# Covering the W15 surface of MsrA with a three-helix minibinder

The surface covered here is a shallow, mixed patch around the active site of peptide methionine sulfoxide reductase MsrA from Bacteroidota, an enzyme that repairs oxidized methionine. It offers a tryptophan and several tyrosines, a catalytic cysteine in a glycine-rich loop, a lysine on one side and acidic residues on the other. The binder is an 89-residue minibinder that lays its second and third helices across this patch. Nothing described below has been made or tested in a lab: structures and binding outcomes alike are computed predictions.

Target, MsrA: MKNVQFATFGGGCFWGVEKFLQEIPGVIDAVSGYAGGDLVDPSYTDVCGGRTGHAEVVNVEFDAAVISYSLLLEKFISKYGKTSSSNLDSVSQYRSIVLYRDSEQEEATKKVFAKIEANGGKKIATQIAALEKFYPAEDYHQDYHGSCRKEA

Binder, starting design: SYLKEFKKLLKRIKKIVKQFENKSKSRKEIRKDLKDILKDLKDAMIDPEDAVLEAEEVSEEEIRDNIAVYKTHEIINIIYEELLKKLNQ

This is the structural model for those sequences.
């Protein structure tokens, strides 16, 4: 591992996003959780209540020597990017979102969006916001990472 | 429809809760049934989520059905968590 970095993306149920990201070469680990809202230490039930402002997100650990943040983001947006209204736009928990961790990620995210919009001719509706805090989801949501699968 | 499959999963986990409460199955059997339903729930989400991501235009009925799928999925997860907590006590 030469250049470990972290990124935070959301788009629909975090089980699907977690699986998608884990399959990308250069991704070391993916952790499902909550971010983008106000409630500290939210439970899954809190988030499903719809009053926390949190989205379901995945915190991605990746080796930037294998895959750049920009390329990782391009792969994510190709599947989870929004270009028009979605039948889930009213359900903020499942919104398409990129949460940048610093100014370098913010600038890279804006450049990737601008590049894709220039090539595709459609504006990307995926939210761009600063990551304040990532809250890992409950252990049972992490069953797909192997830890819960070993319980008997 | 997708909603129909999720309603079957909801009925299935409610049955598991009853079996736990009335002690008609062992804790080991309940743990196995919970692992099986979680796997089946994960598999069941693939197709409706892909359909949402690929759709350019959807009817109002399709919108309501997809919302109901996600809400049913949420209810199943909440029931799963509560039962798992009781099994681990």
């Amino acid at each position: 591992m030469k250049n470990v970095q972290f990124a935070t993306f959301g788009g629909g149920c975090f089980w699907g996003v977690e699986k998608f990201l884990q399959e990308i070469p250069g991704v070391i680990d993916a952790v499902s959780g909550y971010a983008g809202g106000d409630l500290v230490d939210p439970s899954y039930t809190d988030v499903c209540g719809g009053r926390t402002g949190h989205a379901e997100v995945v915190n991605v650990e990746f080796d930037a020597a294998v895959i750049s943040y920009s390329l990782l983001l391009e792969k994510f947006i190709s599947k989870y990017g929004k270009t028009s209204s979605s039948n889930l736009d009213s359900v903020s928990q499942y919104r398409s979102i990129v949460l940048y961790r610093d100014s370098e990620q913010e600038e890279a995210t804006k450049k990737v969006f601008a590049k894709i919009e220039a090539n595709g001719g459609k504006k990307i509706a995926t939210q761009i916001a600063a990551l304040e805090k990532f809250y890992p989801a409950e252990d049972y949501h992490q069953d797909y990472h192997g830890s819960c699968r070993k319980e008997a | 429809s997708y909603l129909k499959e999720f309603k079957k999963l909801l009925k299935r986990i409610k049955k598991i809760v009853k079996q736990f409460e009335n002690k008609s199955k062992s804790r080991k059997e309940i743990r196995k049934d919970l692992k099986d339903i979680l796997k089946d729930l994960k598999d069941a989400m693939i197709d409706p989520e892909d359909a949402v991501l690929e759709a350019e235009e959807v009817s109002e009925e399709e919108i309501r059905d997809n919302i109901a799928v996600y809400k049913t999925h949420e209810i199943i997860n909440i029931i799963y968590e509560e039962l798992l907590k009781k099994l681990n006590q």

In the starting model, binder residues L38, L41 and K42 on helix 2 and H73 and N77 on helix 3 all touch the target's W15. Further along helix 2, E49 hydrogen-bonds to the backbone of target C13, D50 forms a salt bridge with target K79, V52 meets L88, and L53 rests on K79 and Y80. On helix 3, I63 and N66 touch target N87, Y70 lies against L88 and Y94, and E74 hydrogen-bonds to Y94. I78 meets Y44, while Y80 and E81 reach Y140. Each variant below is compared with the baseline, meaning the most favored design up to that point.

## 1. K35->R/K71->D

This variant changed one lysine on helix 2 and another on helix 3. It was strongly disfavored by the calculation, so the baseline stayed as it was. Binder K35 had no lasting contact with the target, and K71 only grazed target C48. The variant could not be placed reliably on the target, so there are no new contacts to read. K35->R keeps the positive charge while K71->D reverses it, which makes the second the likelier problem, but the pair was not separated.

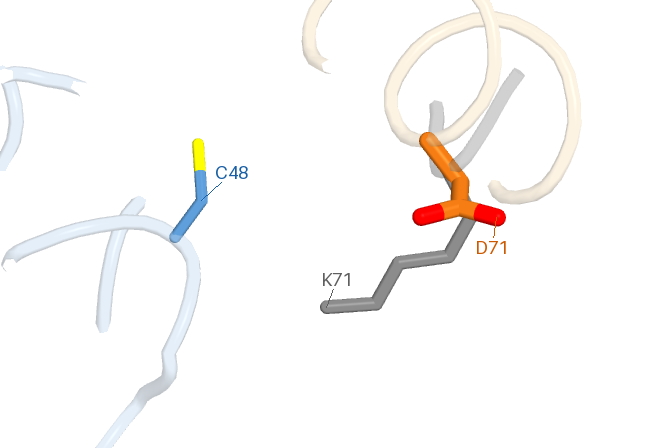
Close-up of K71->D near target C48, with the old side chain in gray, the new one in orange and the target in blue; the variant is laid onto the earlier design's pose. Dashes in these pictures mark polar contacts in a single prediction; some don't hold up in repeat predictions, and the text doesn't count them.

## 2. E81->D

Here a single substitution near the end of helix 3 shortened an acid by one carbon. The calculation strongly disfavored it, and the baseline was kept. Binder E81 had hydrogen-bonded to target Y140 while sitting uncomfortably close to E138, another negative charge. D81 still touched Y140 but without the hydrogen bond, and neighboring N77 also lost its contact with Y140. The shorter side chain probably cost more at Y140 than it gained by easing the repulsion from E138, at least in this setting.

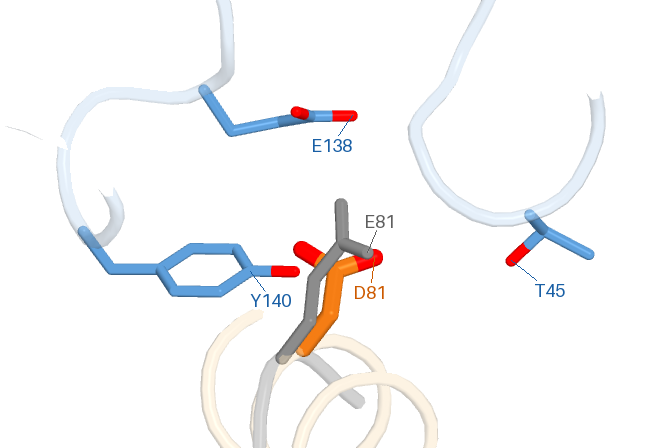
Close-up of E81->D beside target T45, E138 and Y140.

## 3. L41->F/L84->F

Two leucines, one on helix 2 and one late on helix 3, became phenylalanines. The variant was strongly disfavored by the calculation and was not carried forward. F41 still met target W15, as L41 had, and F84 picked up Q142, where L84 had touched nothing steadily. The binder shifted on the surface, however. M45 now reached W15, and D47 gained a salt bridge with K79 and a hydrogen bond to Y80, but E49 lost its contact and hydrogen bond at C13, and K42 let go of Y144. The added bulk may have forced the shift; which phenylalanine was responsible is unknown.

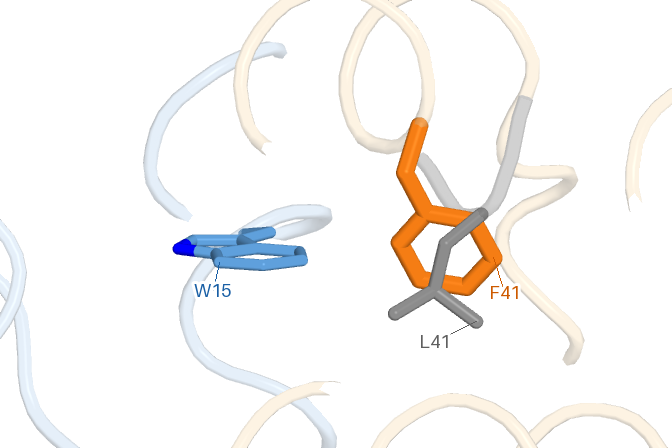
Close-up of L41->F against target W15.

## 4. L53->M/I78->A

This pair altered a leucine near the end of helix 2 and an isoleucine on helix 3. It was strongly disfavored by the calculation, leaving the baseline unchanged. L53 had covered target K79 and Y80, and I78 had rested on Y44. No trustworthy placement came out for the variant. Alanine is much smaller than isoleucine and would leave Y44 less well covered, which may have contributed, though L53->M cannot be ruled out.

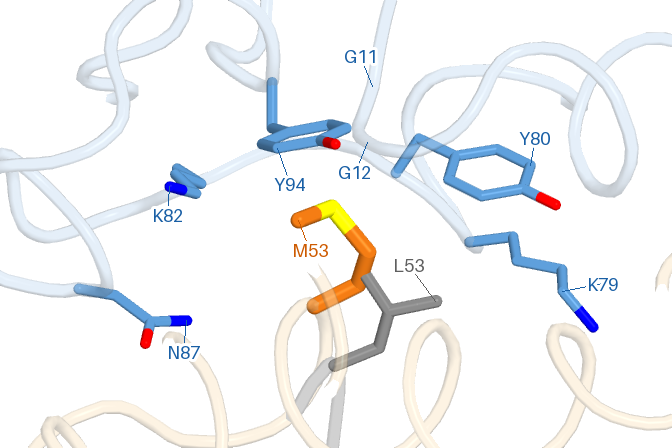
Close-up of L53->M near target G11, G12, K79, Y80, K82, N87 and Y94.

## 5. E56->L

The substitution fell in the loop joining helices 2 and 3, replacing an acid with a greasy side chain. The result was strongly disfavored by the calculation, and the baseline held. E56 had only a marginal contact with target K122, and the model did not settle on a pose for L56. Losing a negative charge near a lysine points in the right direction, but so slight a contact hardly explains so large an effect.

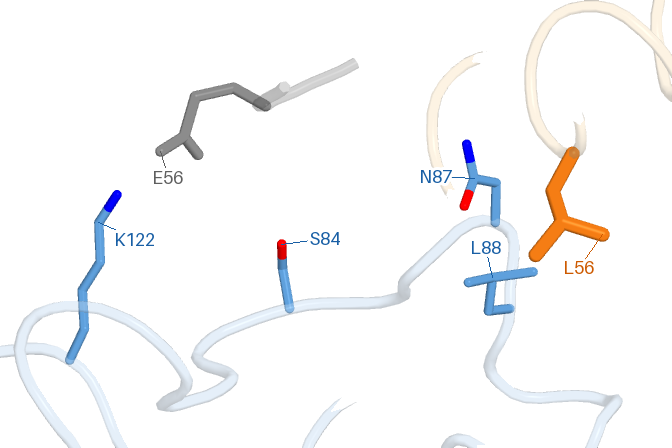
Close-up of E56->L near target S84, N87, L88 and K122, with the variant laid onto the earlier design's pose.

## 6. L41->F/V52->Q

L41->F returned, this time with a polar glutamine in place of V52 near the end of helix 2. The variant was strongly disfavored by the calculation and was set aside. In the baseline, L41 touched target W15 and V52 touched L88. Neither new side chain could be placed with any certainty. Glutamine is a poor match for a leucine such as L88, so V52->Q may have hurt, but L41->F was present too and the two effects cannot be told apart.

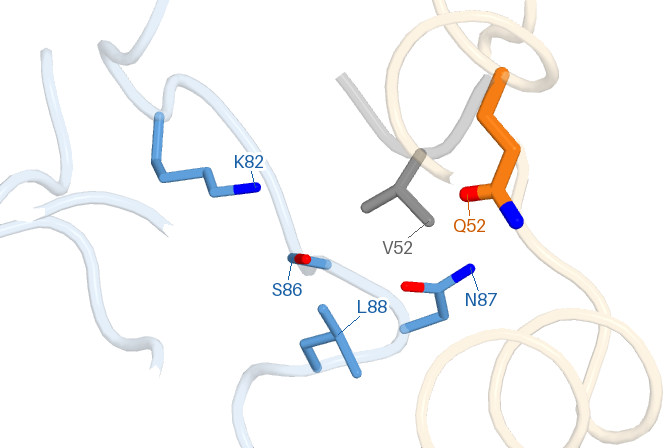
Close-up of V52->Q near target K82, S86, N87 and L88, with the variant laid onto the earlier design's pose.

## 7. H73->L

This single substitution replaced a histidine in the middle of helix 3 with leucine. It was favored by the calculation and became the new baseline. Both H73 and L73 touched target W15, so the contact was kept while its chemistry changed. Around it, M45 also reached W15, and N77 gained a side-chain hydrogen bond to Y44 and a backbone hydrogen bond to Y140; L53 lost its contact with K79. The likely reason is that a nonpolar side chain suits the broad tryptophan face better than a polar one.

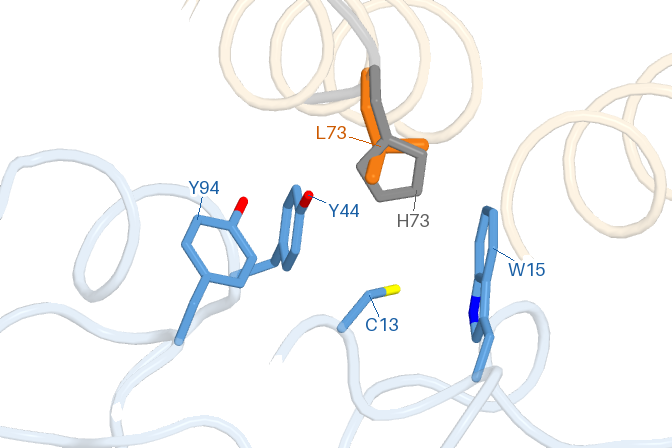
Close-up of H73->L near target C13, W15, Y44 and Y94.

## 8. I63->K/N77->V

Starting from the design with L73, this variant changed two positions on helix 3. The calculation strongly disfavored it, so the L73 design remained the baseline. I63 had been at the fringe, only just reaching target L88. N77 was central, touching W15, Y44, Y140 and H141 and making the two hydrogen bonds gained in the previous round. The variant had no dependable pose. Valine cannot replace the side-chain hydrogen bond to Y44, and lysine brings a charge close to a leucine, but nothing here shows which change mattered.

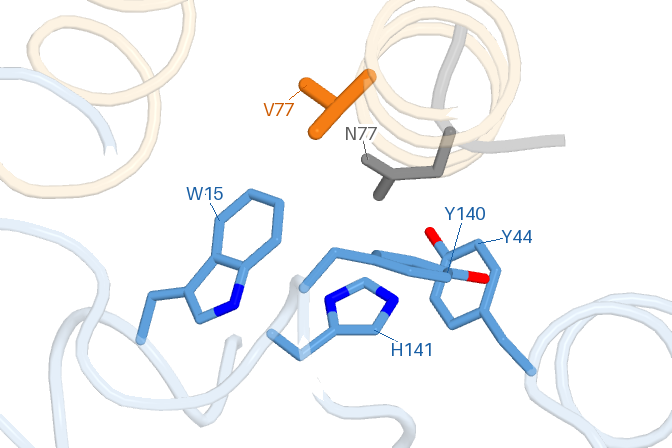
Close-up of N77->V near target W15, Y44, Y140 and H141.

## 9. L53->F/E81->D

The shortened acid at position 81 was tried on the new baseline, now alongside a larger, aromatic residue at position 53. The combination was strongly disfavored by the calculation and was dropped. Before the change, L53 rested on target Y80, while E81 touched Y140 and E138 despite sharing the latter's charge. The model gave no reliable position for either replacement. With no pose to inspect, the contacts do not explain the result or assign it to one substitution.

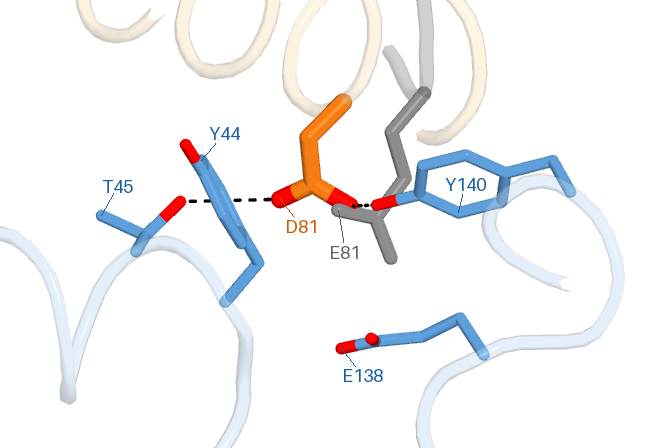
Close-up of E81->D near target Y44, T45, E138 and Y140.

## 10. L53->E/I63->L

Position 53 took a negative charge here, while I63 became its close relative leucine. This variant was strongly disfavored by the calculation, and the baseline did not move. L53 had been in contact with target Y80, and I63 had barely reached L88. Again no firm pose emerged. I63->L is the milder change, so the suspicion falls on swapping a nonpolar side chain for a charged one against the Y80 ring, but that remains an inference from a pair.

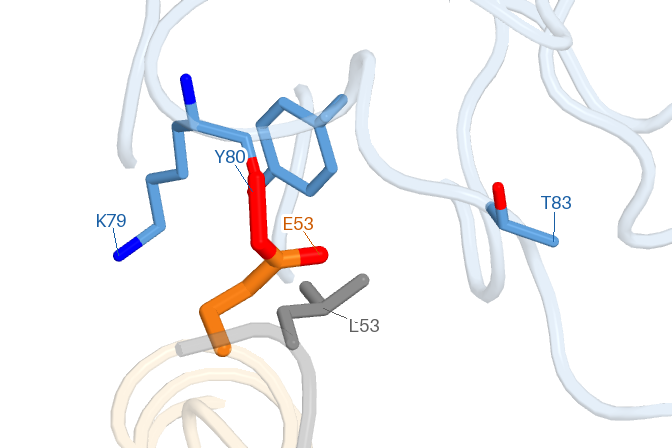
Close-up of L53->E near target K79, Y80 and T83.

## 11. N77->V/E81->D

Two substitutions already seen in other company were combined here, one helical turn apart on helix 3. The pair was strongly favored by the calculation and became the new baseline, on top of L73. V77 kept its contacts with target W15, Y44 and Y140 but gave up H141 and both hydrogen bonds. D81 hydrogen-bonded to Y140, which E81 had not done in the previous baseline, and it stayed close to the like-charged E138. L53 regained K79 and I78 reached T45, while M45 lost C13 and I46 lost K19. A nonpolar valine probably suits a site lined by aromatic rings, but the credit belongs to the pair: E81->D alone had been disfavored on the starting design.

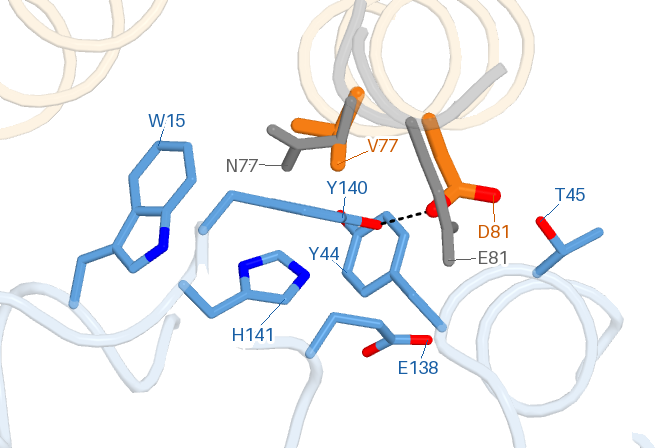
Close-up of N77->V/E81->D near target W15, Y44, T45, E138, Y140 and H141.

## 12. K42->W

On helix 2, a lysine facing target W15 was replaced by tryptophan. The calculation strongly disfavored the variant, so the design with L73, V77 and D81 stayed the baseline. K42 had touched W15 while its side chain hydrogen-bonded to the backbone of Y140 and H141. W42 kept W15 and added K19, Y144 and H145, but both hydrogen bonds disappeared, and Y70 lost L88. More contact did not make up for this, presumably because the lysine's polar bonds mattered more than extra aromatic surface.

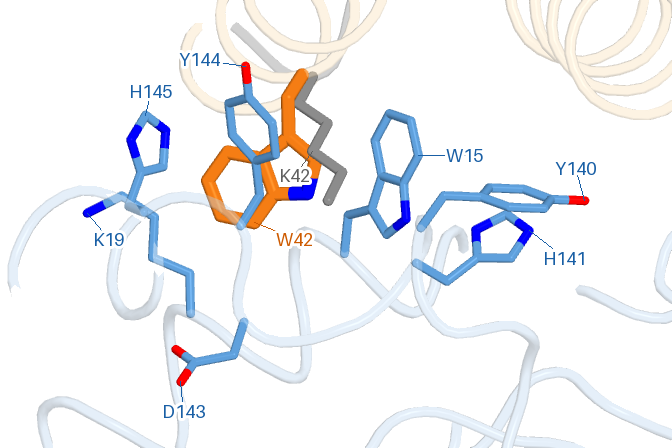
Close-up of K42->W near target W15, K19, Y140, H141, D143, Y144 and H145.

## 13. E49->D

The acid on helix 2 that faces the target's cysteine loop was shortened by one carbon. The calculation was neutral, rating the variant about level with the baseline, which was retained. D49 kept everything E49 had: contact with target G12 and C13 and a side-chain hydrogen bond to the backbone of C13. M45 gained C13 and L53 lost K79. The carboxylate seems to be what counts here, with either length able to deliver it.

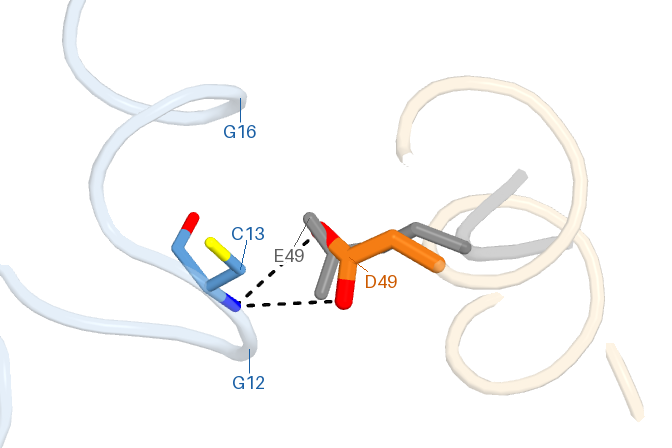
Close-up of E49->D near target G12, C13 and G16.

## 14. Y80->I

Near the end of helix 3, a tyrosine gave way to isoleucine. This was strongly disfavored by the calculation, and the baseline carried on. Y80 had rested against target Y140, ring near ring, and the variant produced no pose that could be relied on. As the only substitution, it can be held responsible. Isoleucine is greasy but not aromatic, so it is probably a weaker partner for Y140.

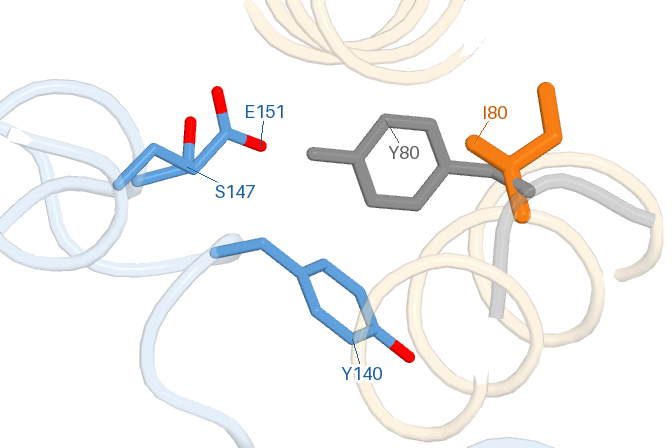
Close-up of Y80->I near target Y140, S147 and E151, with the variant laid onto the earlier design's pose.

## 15. L38->V/E49->L

Both substitutions were on helix 2: a trimmed leucine, and an acid turned into a leucine. The variant was strongly disfavored by the calculation and went no further. V38 kept target W15 but lost Y140, while L49 had no lasting contact where E49 had held G12 and C13. The binder also shifted, costing K42 its hydrogen bond to the backbone of Y140, L53 its contact with K79 and L73 its contact with W15. Leucine cannot make the side-chain hydrogen bond at C13, a plausible part of the cause, though L38->V may share it.

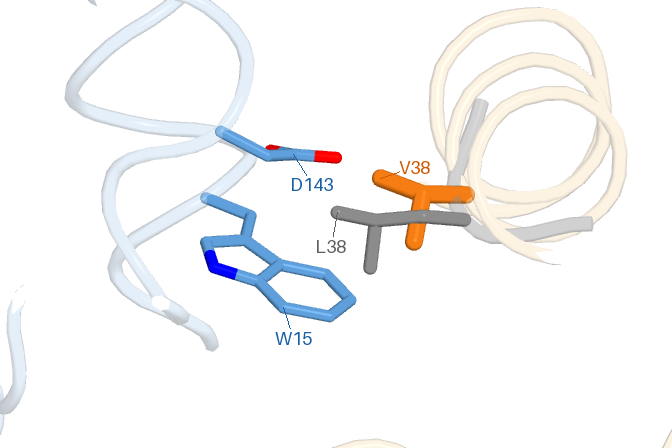
Close-up of L38->V near target W15 and D143, with the old binder laid onto the new pose.

## 16. I67->V

This substitution removed one carbon from an isoleucine on helix 3. The calculation saw essentially no difference, and the baseline was kept. I67 had merely grazed target N87, and V67 had no steady contact at all. A small trim at the edge of the interface would be expected to matter little.

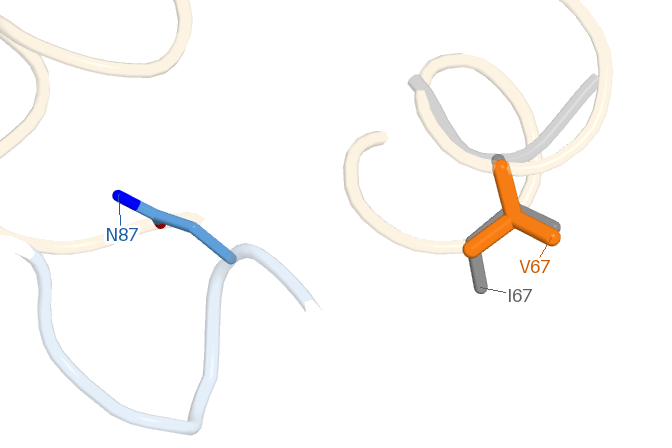
Close-up of I67->V near target N87.

## 17. L38->M/A55->E

Position 38 was varied once more, to methionine, together with a new acid in the loop after helix 2. The pair was strongly disfavored by the calculation, and the baseline stood. M38 kept target W15 but not Y140, and neither A55 nor E55 touched the target steadily. The pose moved: M45 gained C13 and I46 gained K19, but E49 lost G12, C13 and its hydrogen bond. Losing that polar anchor fits the outcome, though which substitution caused the shift is unclear.

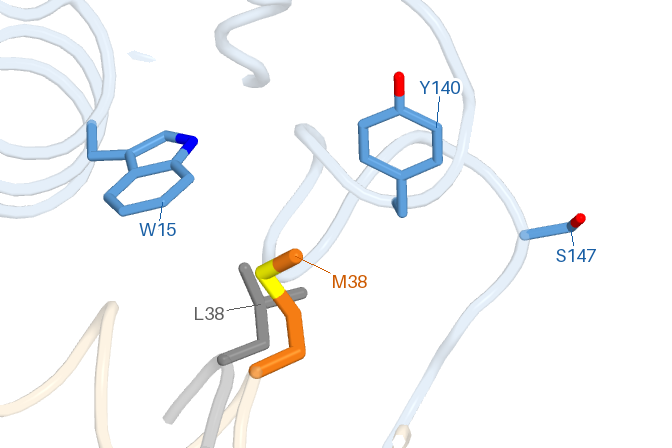
Close-up of L38->M near target W15, Y140 and S147.

## 18. A55->I

The same loop position received a bulky nonpolar residue, this time alone. The variant was disfavored by the calculation, plainly though not drastically, and did not replace the baseline. I55 only brushed target S84, where A55 had touched nothing. D43 gained a contact and hydrogen bond with Y144, M45 gained C13, and L53 lost K79. On balance these contacts do not account for the decline.

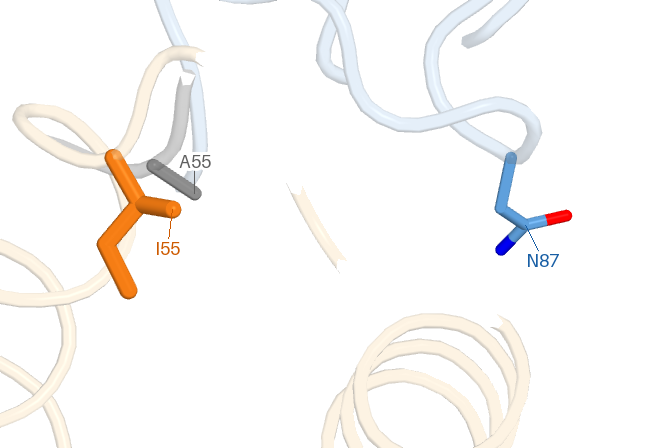
Close-up of A55->I near target N87.

## The resulting design

The overall best is the design from the eleventh variant, which is the starting sequence with H73->L/N77->V/E81->D. It was strongly favored by the calculation over the starting design, and its predicted interface is a confident one.

Binder, final design: SYLKEFKKLLKRIKKIVKQFENKSKSRKEIRKDLKDILKDLKDAMIDPEDAVLEAEEVSEEEIRDNIAVYKTLEIIVIIYDELLKKLNQ

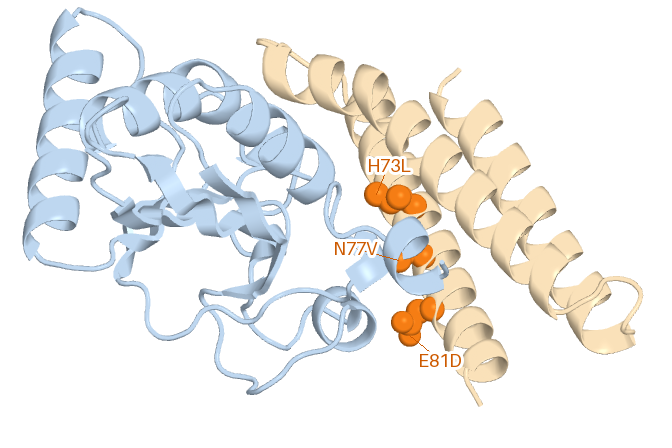
The whole final complex, with the target in pale blue, the binder in pale orange and the side chains that differ from the start as orange spheres.

## What this target wants from a binder

The predictions favor a nonpolar center around target W15. Leucine at binder position 73 is the clearest case, since it was favored over histidine on its own. L38 and L41 also touch W15, and every variant that changed them was disfavored, but always with a second substitution present. Valine at 77 and aspartate at 81 are favored as a pair; neither has been shown to help alone.

Around that center, the predictions favor polar groups in specific places. Position 42 wants lysine, whose side chain hydrogen-bonds to the backbone of Y140 and H141, and tryptophan there was disfavored. Position 49 wants an acid for the backbone of C13, with glutamate and aspartate about equal. D50 facing K79 and E74 facing Y94 look well matched but were never varied. Position 80 wants its tyrosine against Y140. Leucine at 53, over Y80 and at times K79, outlasted methionine, phenylalanine and glutamate, though only in paired tests.

The things to avoid are trading the polar anchors at 42 and 49 for greasy bulk, removing the aromatic ring at 80, and altering the loop at 55 and 56 without good reason, since isoleucine at 55 and leucine at 56 were each disfavored alone. Position 67, at the edge, tolerates a small trim. A broader lesson is that context counts: E81->D was disfavored alone on the starting design, yet belonged to the most favored combination.